An isoleucine in a short stretch of β-strand, bracketed by lysines, is the most distinctive residue of this site on small ribosomal subunit protein uS17 from the PVC group. The surrounding strands also mix greasy and charged side chains. The binder is a nanobody, numbered sequentially along its chain rather than by an antibody scheme. All structures and binding outcomes here are predictions, with no experimental measurement behind them.

Target sequence: MSEKPRKPLTKYRGVVSRESGDQTIRVVLDYLTRHPKYGKILKRSTVAHVHDADKQAKVGDVVEICKCRPLSKTKNWRLIRVIESK

Starting nanobody: QVQLQESGGGLVQAGGSLRLSCAASGRTSSTYAMGWFRQAPGTEREFVAAIMVLTRTPYYADSVKGRFTISIDKAKNTVYLQMNSLKPEDTAVYYCAALSLNEYDDEEEYWGQGTQVTVSS

Backbone model:
Amino acid sequence: MSEKPRKPLTKYRGVVSRESGDQTIRVVLDYLTRHPKYGKILKRSTVAHVHDADKQAKVGDVVEICKCRPLSKTKNWRLIRVIESK
Amino acid sequence: QVQLQESGGGLVQAGGSLRLSCAASGRTSSTYAMGWFRQAPGTEREFVAAIMVLTRTPYYADSVKGRFTISIDKAKNTVYLQMNSLKPEDTAVYYCAALSLNEYDDEEEYWGQGTQVTVSS
């Protein structure tokens, strides 16, 4: 039996917008898309509720996060690391 | 009001490399992304690469993935496009672009004058 390579962990970068209780941070993920009709580049935003077990991140930090098994109804992300502190 | 100054274009043989630079000046504090488009004669301008200024998250057109690398020096407000393994099909005028929000949160695009890249076979 040969092992297939595991897919690389998909990592996302965002900015912490809020620190919540219970080791949770709110991270805004900005990304670019192309407008399907006009071809113009657009900014889109989404929000992730991210588990920060060691309370490493502060509001304004640039962080790297990934999907994880749901920890609650709305918390299915975990913090990988803080990239830049603000 | 953002001004963009491109440099680094030129003539190179197929398989070669070039590095484009684009320095931004003026009111750059609201610029959230910078990038590159290109246009060959008789074609529409096409997206090449972009980078989110704050997170440095890059985006690439499928045609350049693995060959081109975009990066940014935030202190200099300068974006770079490292172009490796160049092909004759990469021949075009390359335009730097900056995407900003104005005081009403409307998106504004700023463009450089363009720099010619010619890849000979």

At the start, the binder's Ala33, Met52 and Tyr59 gather around target Leu32, while its Phe47 and Leu99 rest on target Ile41. Its CDR2 loop also reaches target Arg13, Val15 and Val62. Each round mutates the binder and compares the result with the parent sequence, the best design up to that point.

## Round 1: positions 55 and 59

With glutamine in place of Thr55 and tryptophan in place of Tyr59, the design ranks lower. In the parent, Thr55 makes a backbone hydrogen bond to target Arg13 and fits against target Arg13, Gly14 and Val62. Tyr59 lies on target Tyr31 and Leu32 and hydrogen-bonds to the latter's backbone. The mutant cannot be placed reliably, perhaps because one or both replacements are too bulky.

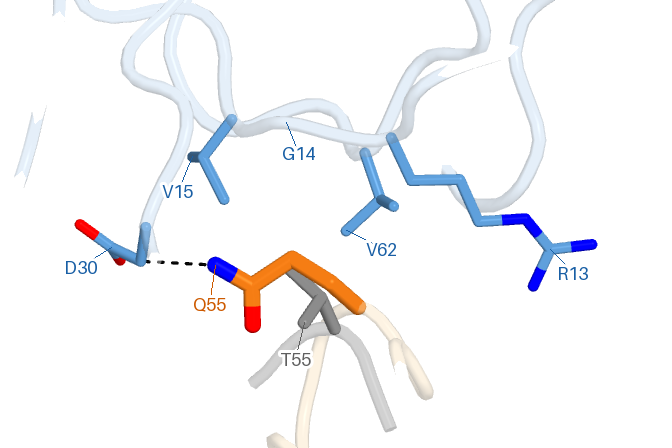
Glutamine in place of Thr55 near target Arg13, Gly14 and Val62, with the old side chain gray, the new one orange and target residues blue. Throughout, dashed lines are the polar contacts of just the one model drawn; only those that persist from model to model count as bonds in the text.

## Round 2: positions 32 and 54

Phenylalanine in place of Tyr32 and arginine in place of Leu54 improve predicted binding. Either ring at 32 leans on target Lys43. Leu54 touches only target Val15, whereas arginine's long side chain also reaches target Val62 and hydrogen-bonds to the backbone of target Gly60. That reach may explain the gain, though the mutations are not separated. Elsewhere, binder Glu107 gains a hydrogen bond to the backbone of target Lys43, and binder Arg56 loses its salt bridge with target Glu84. Both mutations carry forward.

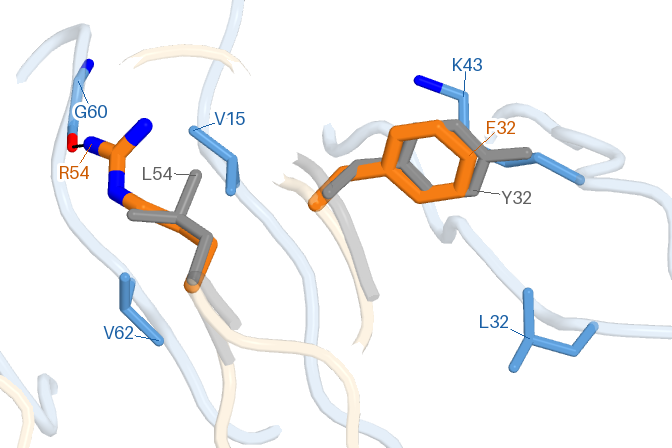
Arginine in place of Leu54 and phenylalanine in place of Tyr32, with target Val15, Lys43, Gly60 and Val62.

## Round 3: position 107

Glutamine in place of Glu107 ranks better. This CDR3 residue's hydrogen bond shifts from the backbone of target Lys43 to that of target Ile41. An amide can donate as well as accept hydrogen bonds, which plausibly suits an exposed strand backbone better than a carboxylate does. Gln107 joins the parent sequence.

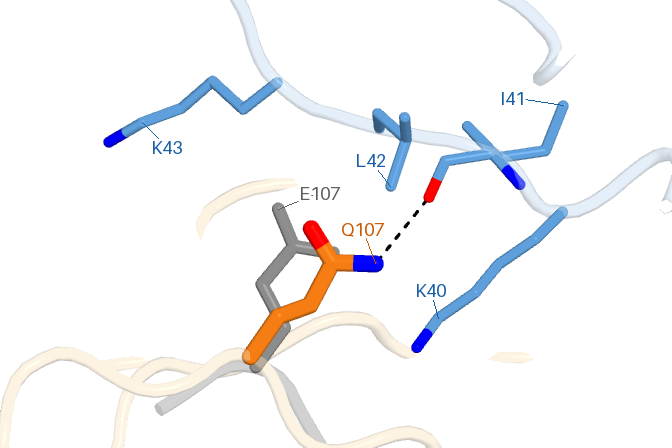
Glutamine in place of Glu107 beside target Lys40 to Lys43.

## Round 4: positions 54 and 107

Methionine in place of Arg54, with isoleucine in place of Gln107, makes the design much less likely to bind, by the model. Neither hydrophobic side chain can reproduce the hydrogen bonds to the backbone of target Gly60 and Ile41. No dependable complex emerges, and the two losses cannot be weighed separately.

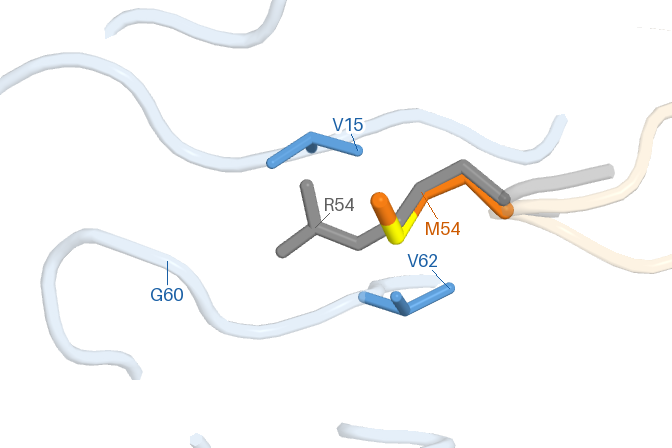
Methionine in place of Arg54 near target Val15, Gly60 and Val62.

## Round 5: positions 54 and 55

A design with isoleucine in place of Arg54 and serine in place of Thr55 ranks worse. Ile54 holds on to target Val15 but reaches neither Val62 nor Gly60. Ser55 keeps the backbone hydrogen bond to target Arg13 but, lacking threonine's methyl group, gives up the packing around it. Thinner contact at both positions probably accounts for the drop.

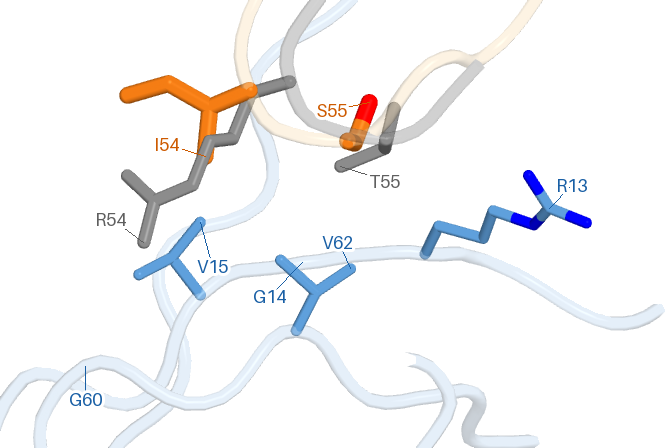
Isoleucine in place of Arg54 and serine in place of Thr55, with target Arg13, Val15, Gly60 and Val62.

## Round 6: position 52

Aspartate in place of Met52 sharply reduces predicted binding. Methionine lies against target Asp30 and Leu32, and without it the model finds no convincing arrangement of the two proteins. The likely reason is that aspartate both removes hydrophobic cover from the leucine and brings a negative charge next to another.

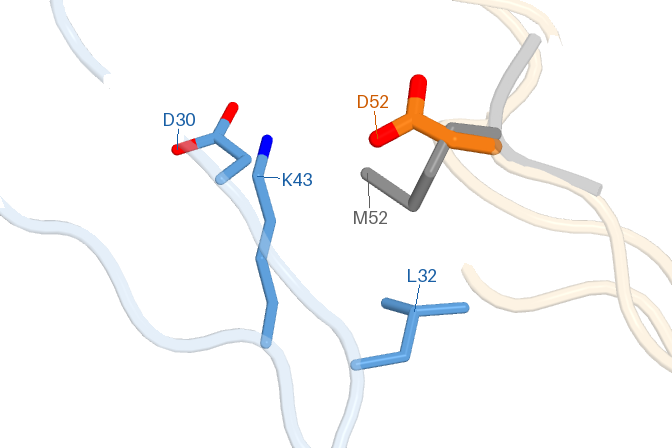
Aspartate in place of Met52 near target Asp30, Leu32 and Lys43.

## Round 7: positions 32 and 54

Tyrosine in place of Phe32 and leucine in place of Arg54, both starting residues, give a design that ranks lower. The ring at 32 still meets target Lys43. Leu54, however, only grazes target Val15, Val62 and Glu84, and the bond to target Gly60 is gone. This agrees with round 2, again without isolating either mutation.

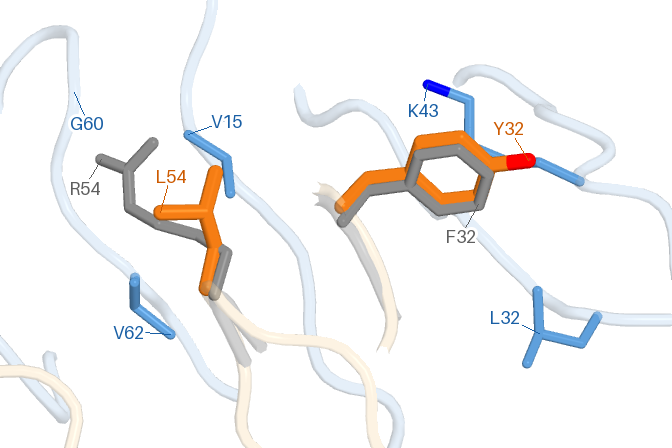
Leucine in place of Arg54 and tyrosine in place of Phe32, with target Val15, Lys43, Gly60 and Val62.

## Round 8: positions 56 and 107

With serine in place of Arg56 and glycine in place of Gln107, the nanobody is predicted to bind far worse. Position 56 is only in faint contact with the target before and after. Glycine loses the hydrogen bond to target Ile41 and makes no lasting contact, so position 107 is the likelier, though unproven, cause.

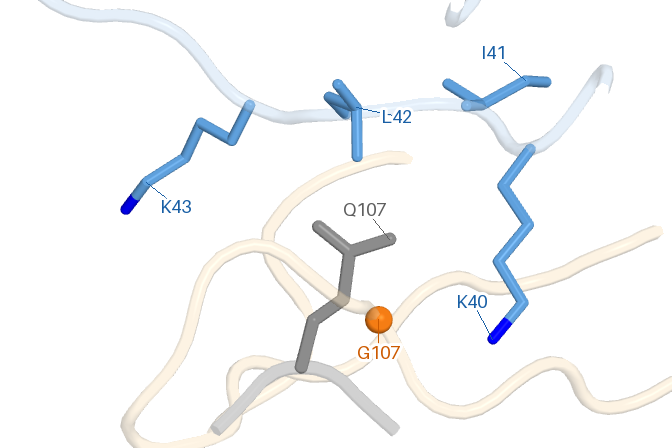
Glycine in place of Gln107 beside target Lys40 to Lys43.

## Round 9: position 32

Isoleucine in place of Phe32 ranks worse. It still touches target Lys43, but the interface rearranges. Binder Leu99 picks up target Leu42, and binder Gln107 moves from target Ile41 to Lys43. Binder Phe47 leaves target Ile41, and binder Tyr59 leaves target Tyr31. A flat ring may seat the nanobody better than a branched side chain does.

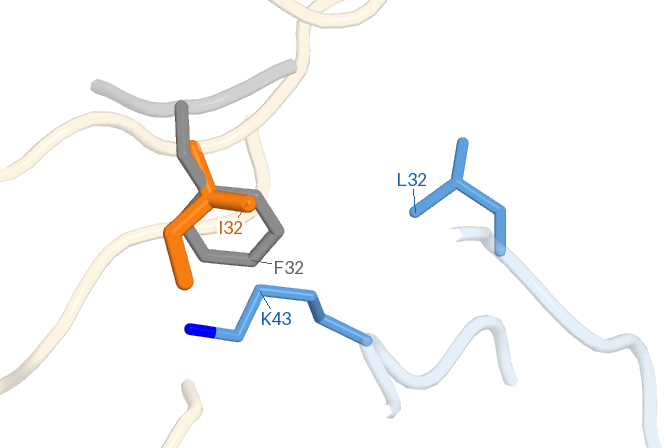
Isoleucine in place of Phe32 near target Leu32 and Lys43.

## Round 10: positions 50 and 54

Serine in place of Ala50 plus leucine in place of Arg54 ranks far lower. Ala50 only brushes target Leu32, while Arg54 supplies packing and the hydrogen bond to target Gly60. The mutant has no trustworthy docked position. Leu54 still allowed one in round 7, so a hydroxyl near the target's leucine may add to the harm, but serine is not tested alone.

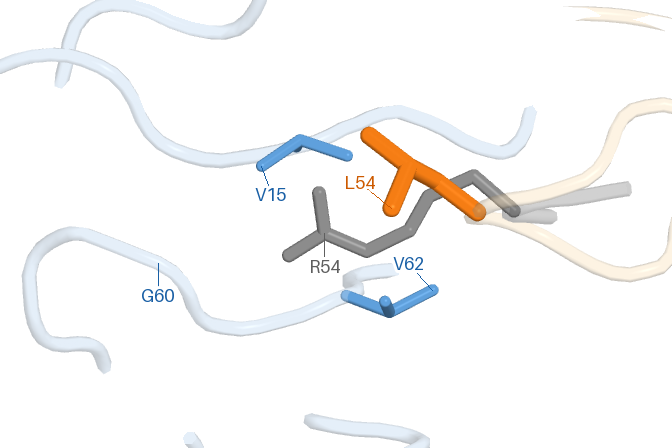
Leucine in place of Arg54 near target Val15, Gly60 and Val62.

## Round 11: position 107

Predicted binding falls steeply with alanine in place of Gln107. Alanine makes a backbone hydrogen bond to target Lys40, but the bond to target Ile41 disappears. Binder Phe32 gains contact with target Leu32, while binder Phe47 and Tyr59 come off target Ile41 and Tyr31, respectively. This single mutation shows that glutamine's side chain matters to the model, probably by holding the nanobody in register along the strand.

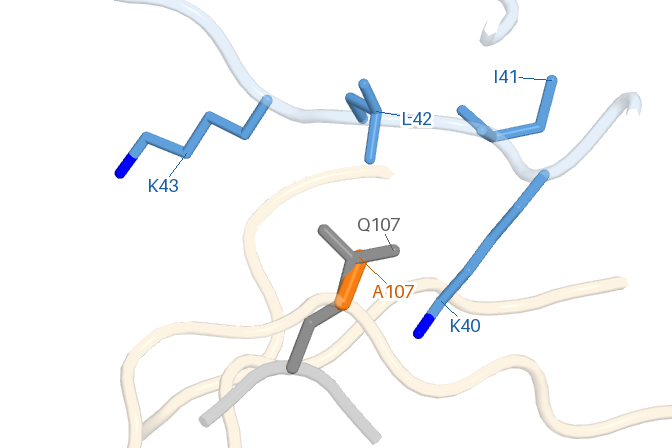
Alanine in place of Gln107 beside target Lys40 to Lys43.

## Round 12: positions 55 and 107

Glutamate in place of Thr55 and leucine in place of Gln107 leave the design ranking much worse. The complex is too uncertain for new contacts to be read. Glutamate might seem a natural partner for target Arg13, but it may be too long for threonine's niche by target Gly14. Leucine, meanwhile, lacks the amide that bonds to target Ile41.

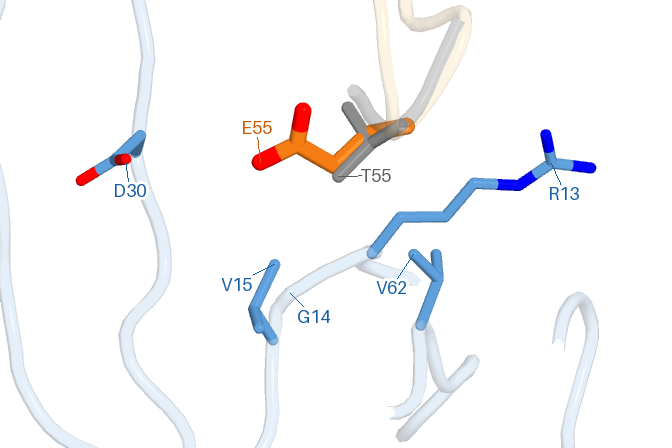
Glutamate in place of Thr55 near target Arg13, Gly14 and Val62.

## Round 13: positions 32 and 57

Asparagine in place of Phe32, with tyrosine in place of Thr57, is predicted to bind worse. Asn32 stays on target Lys43, and Tyr57 rests against target Arg13, which threonine hardly reaches. Binder Leu99 and Gln107 gain contact with target Leu42, Leu99 also meeting Lys43. But binder Phe47 and Gln107 both lose target Ile41, and binder Arg54 loses target Val62. The resemblance to round 9 suggests that removing the ring at 32 is the problem.

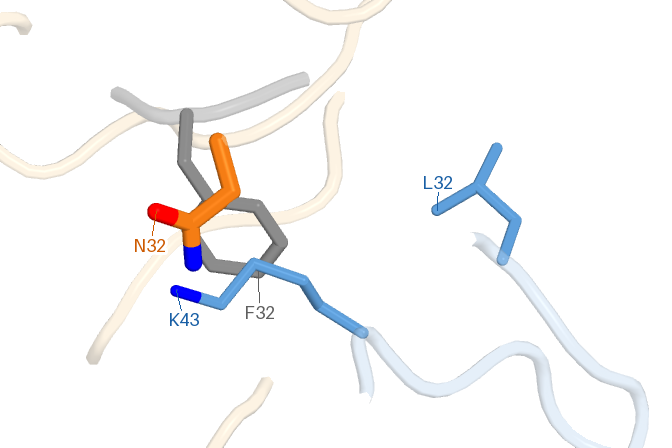
Asparagine in place of Phe32 near target Leu32 and Lys43.

## Round 14: position 101

Methionine in place of Leu101 leaves predicted binding essentially unchanged. Leucine only skims target Lys43, and methionine has no consistent contact, so little appears to be at stake for a hydrophobic residue here. The parent sequence stays as it is.

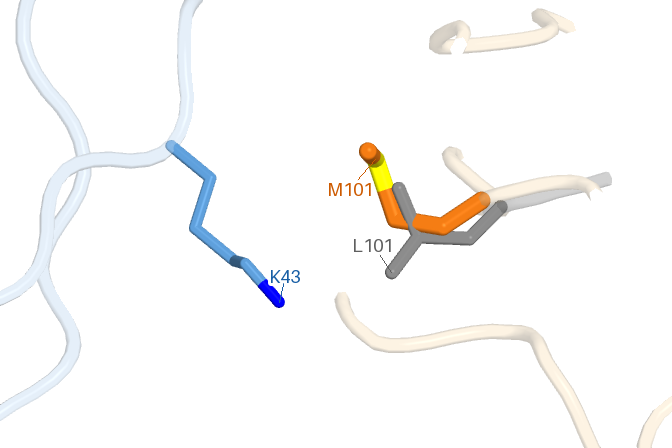
Methionine in place of Leu101 near target Lys43.

## Round 15: positions 55 and 107

Given tyrosine in place of Thr55 and isoleucine in place of Gln107, the model rates binding as far less likely. It cannot settle on a complex. A large ring may crowd threonine's spot by target Gly14 and Val62, but losing glutamine's hydrogen bond to target Ile41 could suffice, as round 11 suggests.

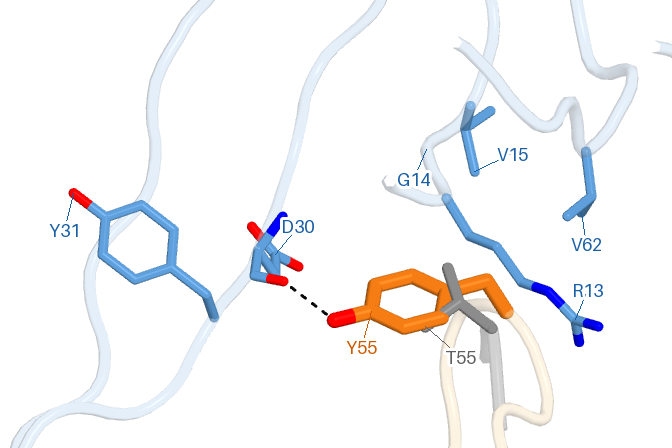
Tyrosine in place of Thr55 near target Arg13, Gly14 and Val62.

## Round 16: positions 57 and 101

With valine in place of Thr57 and glutamate in place of Leu101, the design ranks higher. Two marginal contacts become substantial: Val57 packs against target Arg13, and Glu101 forms a salt bridge with target Lys43. Valine plausibly suits the arginine's hydrocarbon stem, and glutamate offers the lysine an opposite charge that leucine and methionine cannot. Either or both may be responsible, and both are kept.

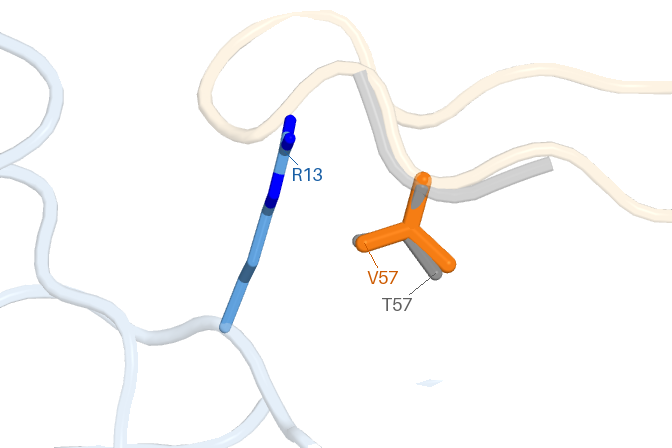
Valine in place of Thr57 near target Arg13.

## The resulting design

The round 16 design is the best overall and ranks far above the start, with moderate confidence in its predicted interface. It carries the new residues Phe32, Arg54, Val57, Glu101 and Gln107.

Final nanobody: QVQLQESGGGLVQAGGSLRLSCAASGRTSSTFAMGWFRQAPGTEREFVAAIMVRTRVPYYADSVKGRFTISIDKAKNTVYLQMNSLKPEDTAVYYCAALSENEYDDQEEYWGQGTQVTVSS

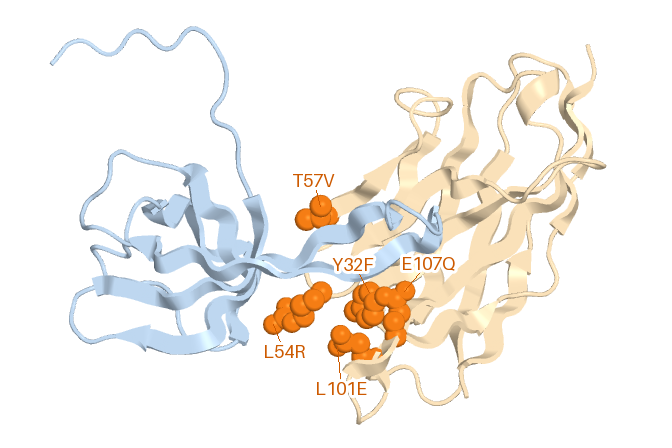
The final complex, with the target pale blue, the binder pale orange and side chains that differ from the start as orange spheres.

## What the target wants

The predictions favor hydrophobic cover for two target residues: Leu32, served by binder Ala33, Met52 and Tyr59, and Ile41, served by binder Phe37, Phe47 and Leu99. They also favor hydrogen bonds to exposed target backbone. In the final model, binder Gln107 bonds to Ile41 and Lys43, binder Tyr59 to Leu32, and binder Arg54 to Gly60.

Around these, the favored binder has phenylalanine at 32 and an acid at 101 for target Lys43, and compact threonine and valine at 55 and 57 for target Arg13. Its Arg54 and Lys74 both form salt bridges with target Glu84. Support for the choices at 54, 55, 57 and 101 comes from paired mutations and is less direct.

The predictions argue most clearly against aspartate at 52, isoleucine at 32, and trading glutamine at 107 for a small or hydrophobic residue. More tentatively, they advise against a hydrophobic residue at 54, or anything larger or smaller than threonine at 55.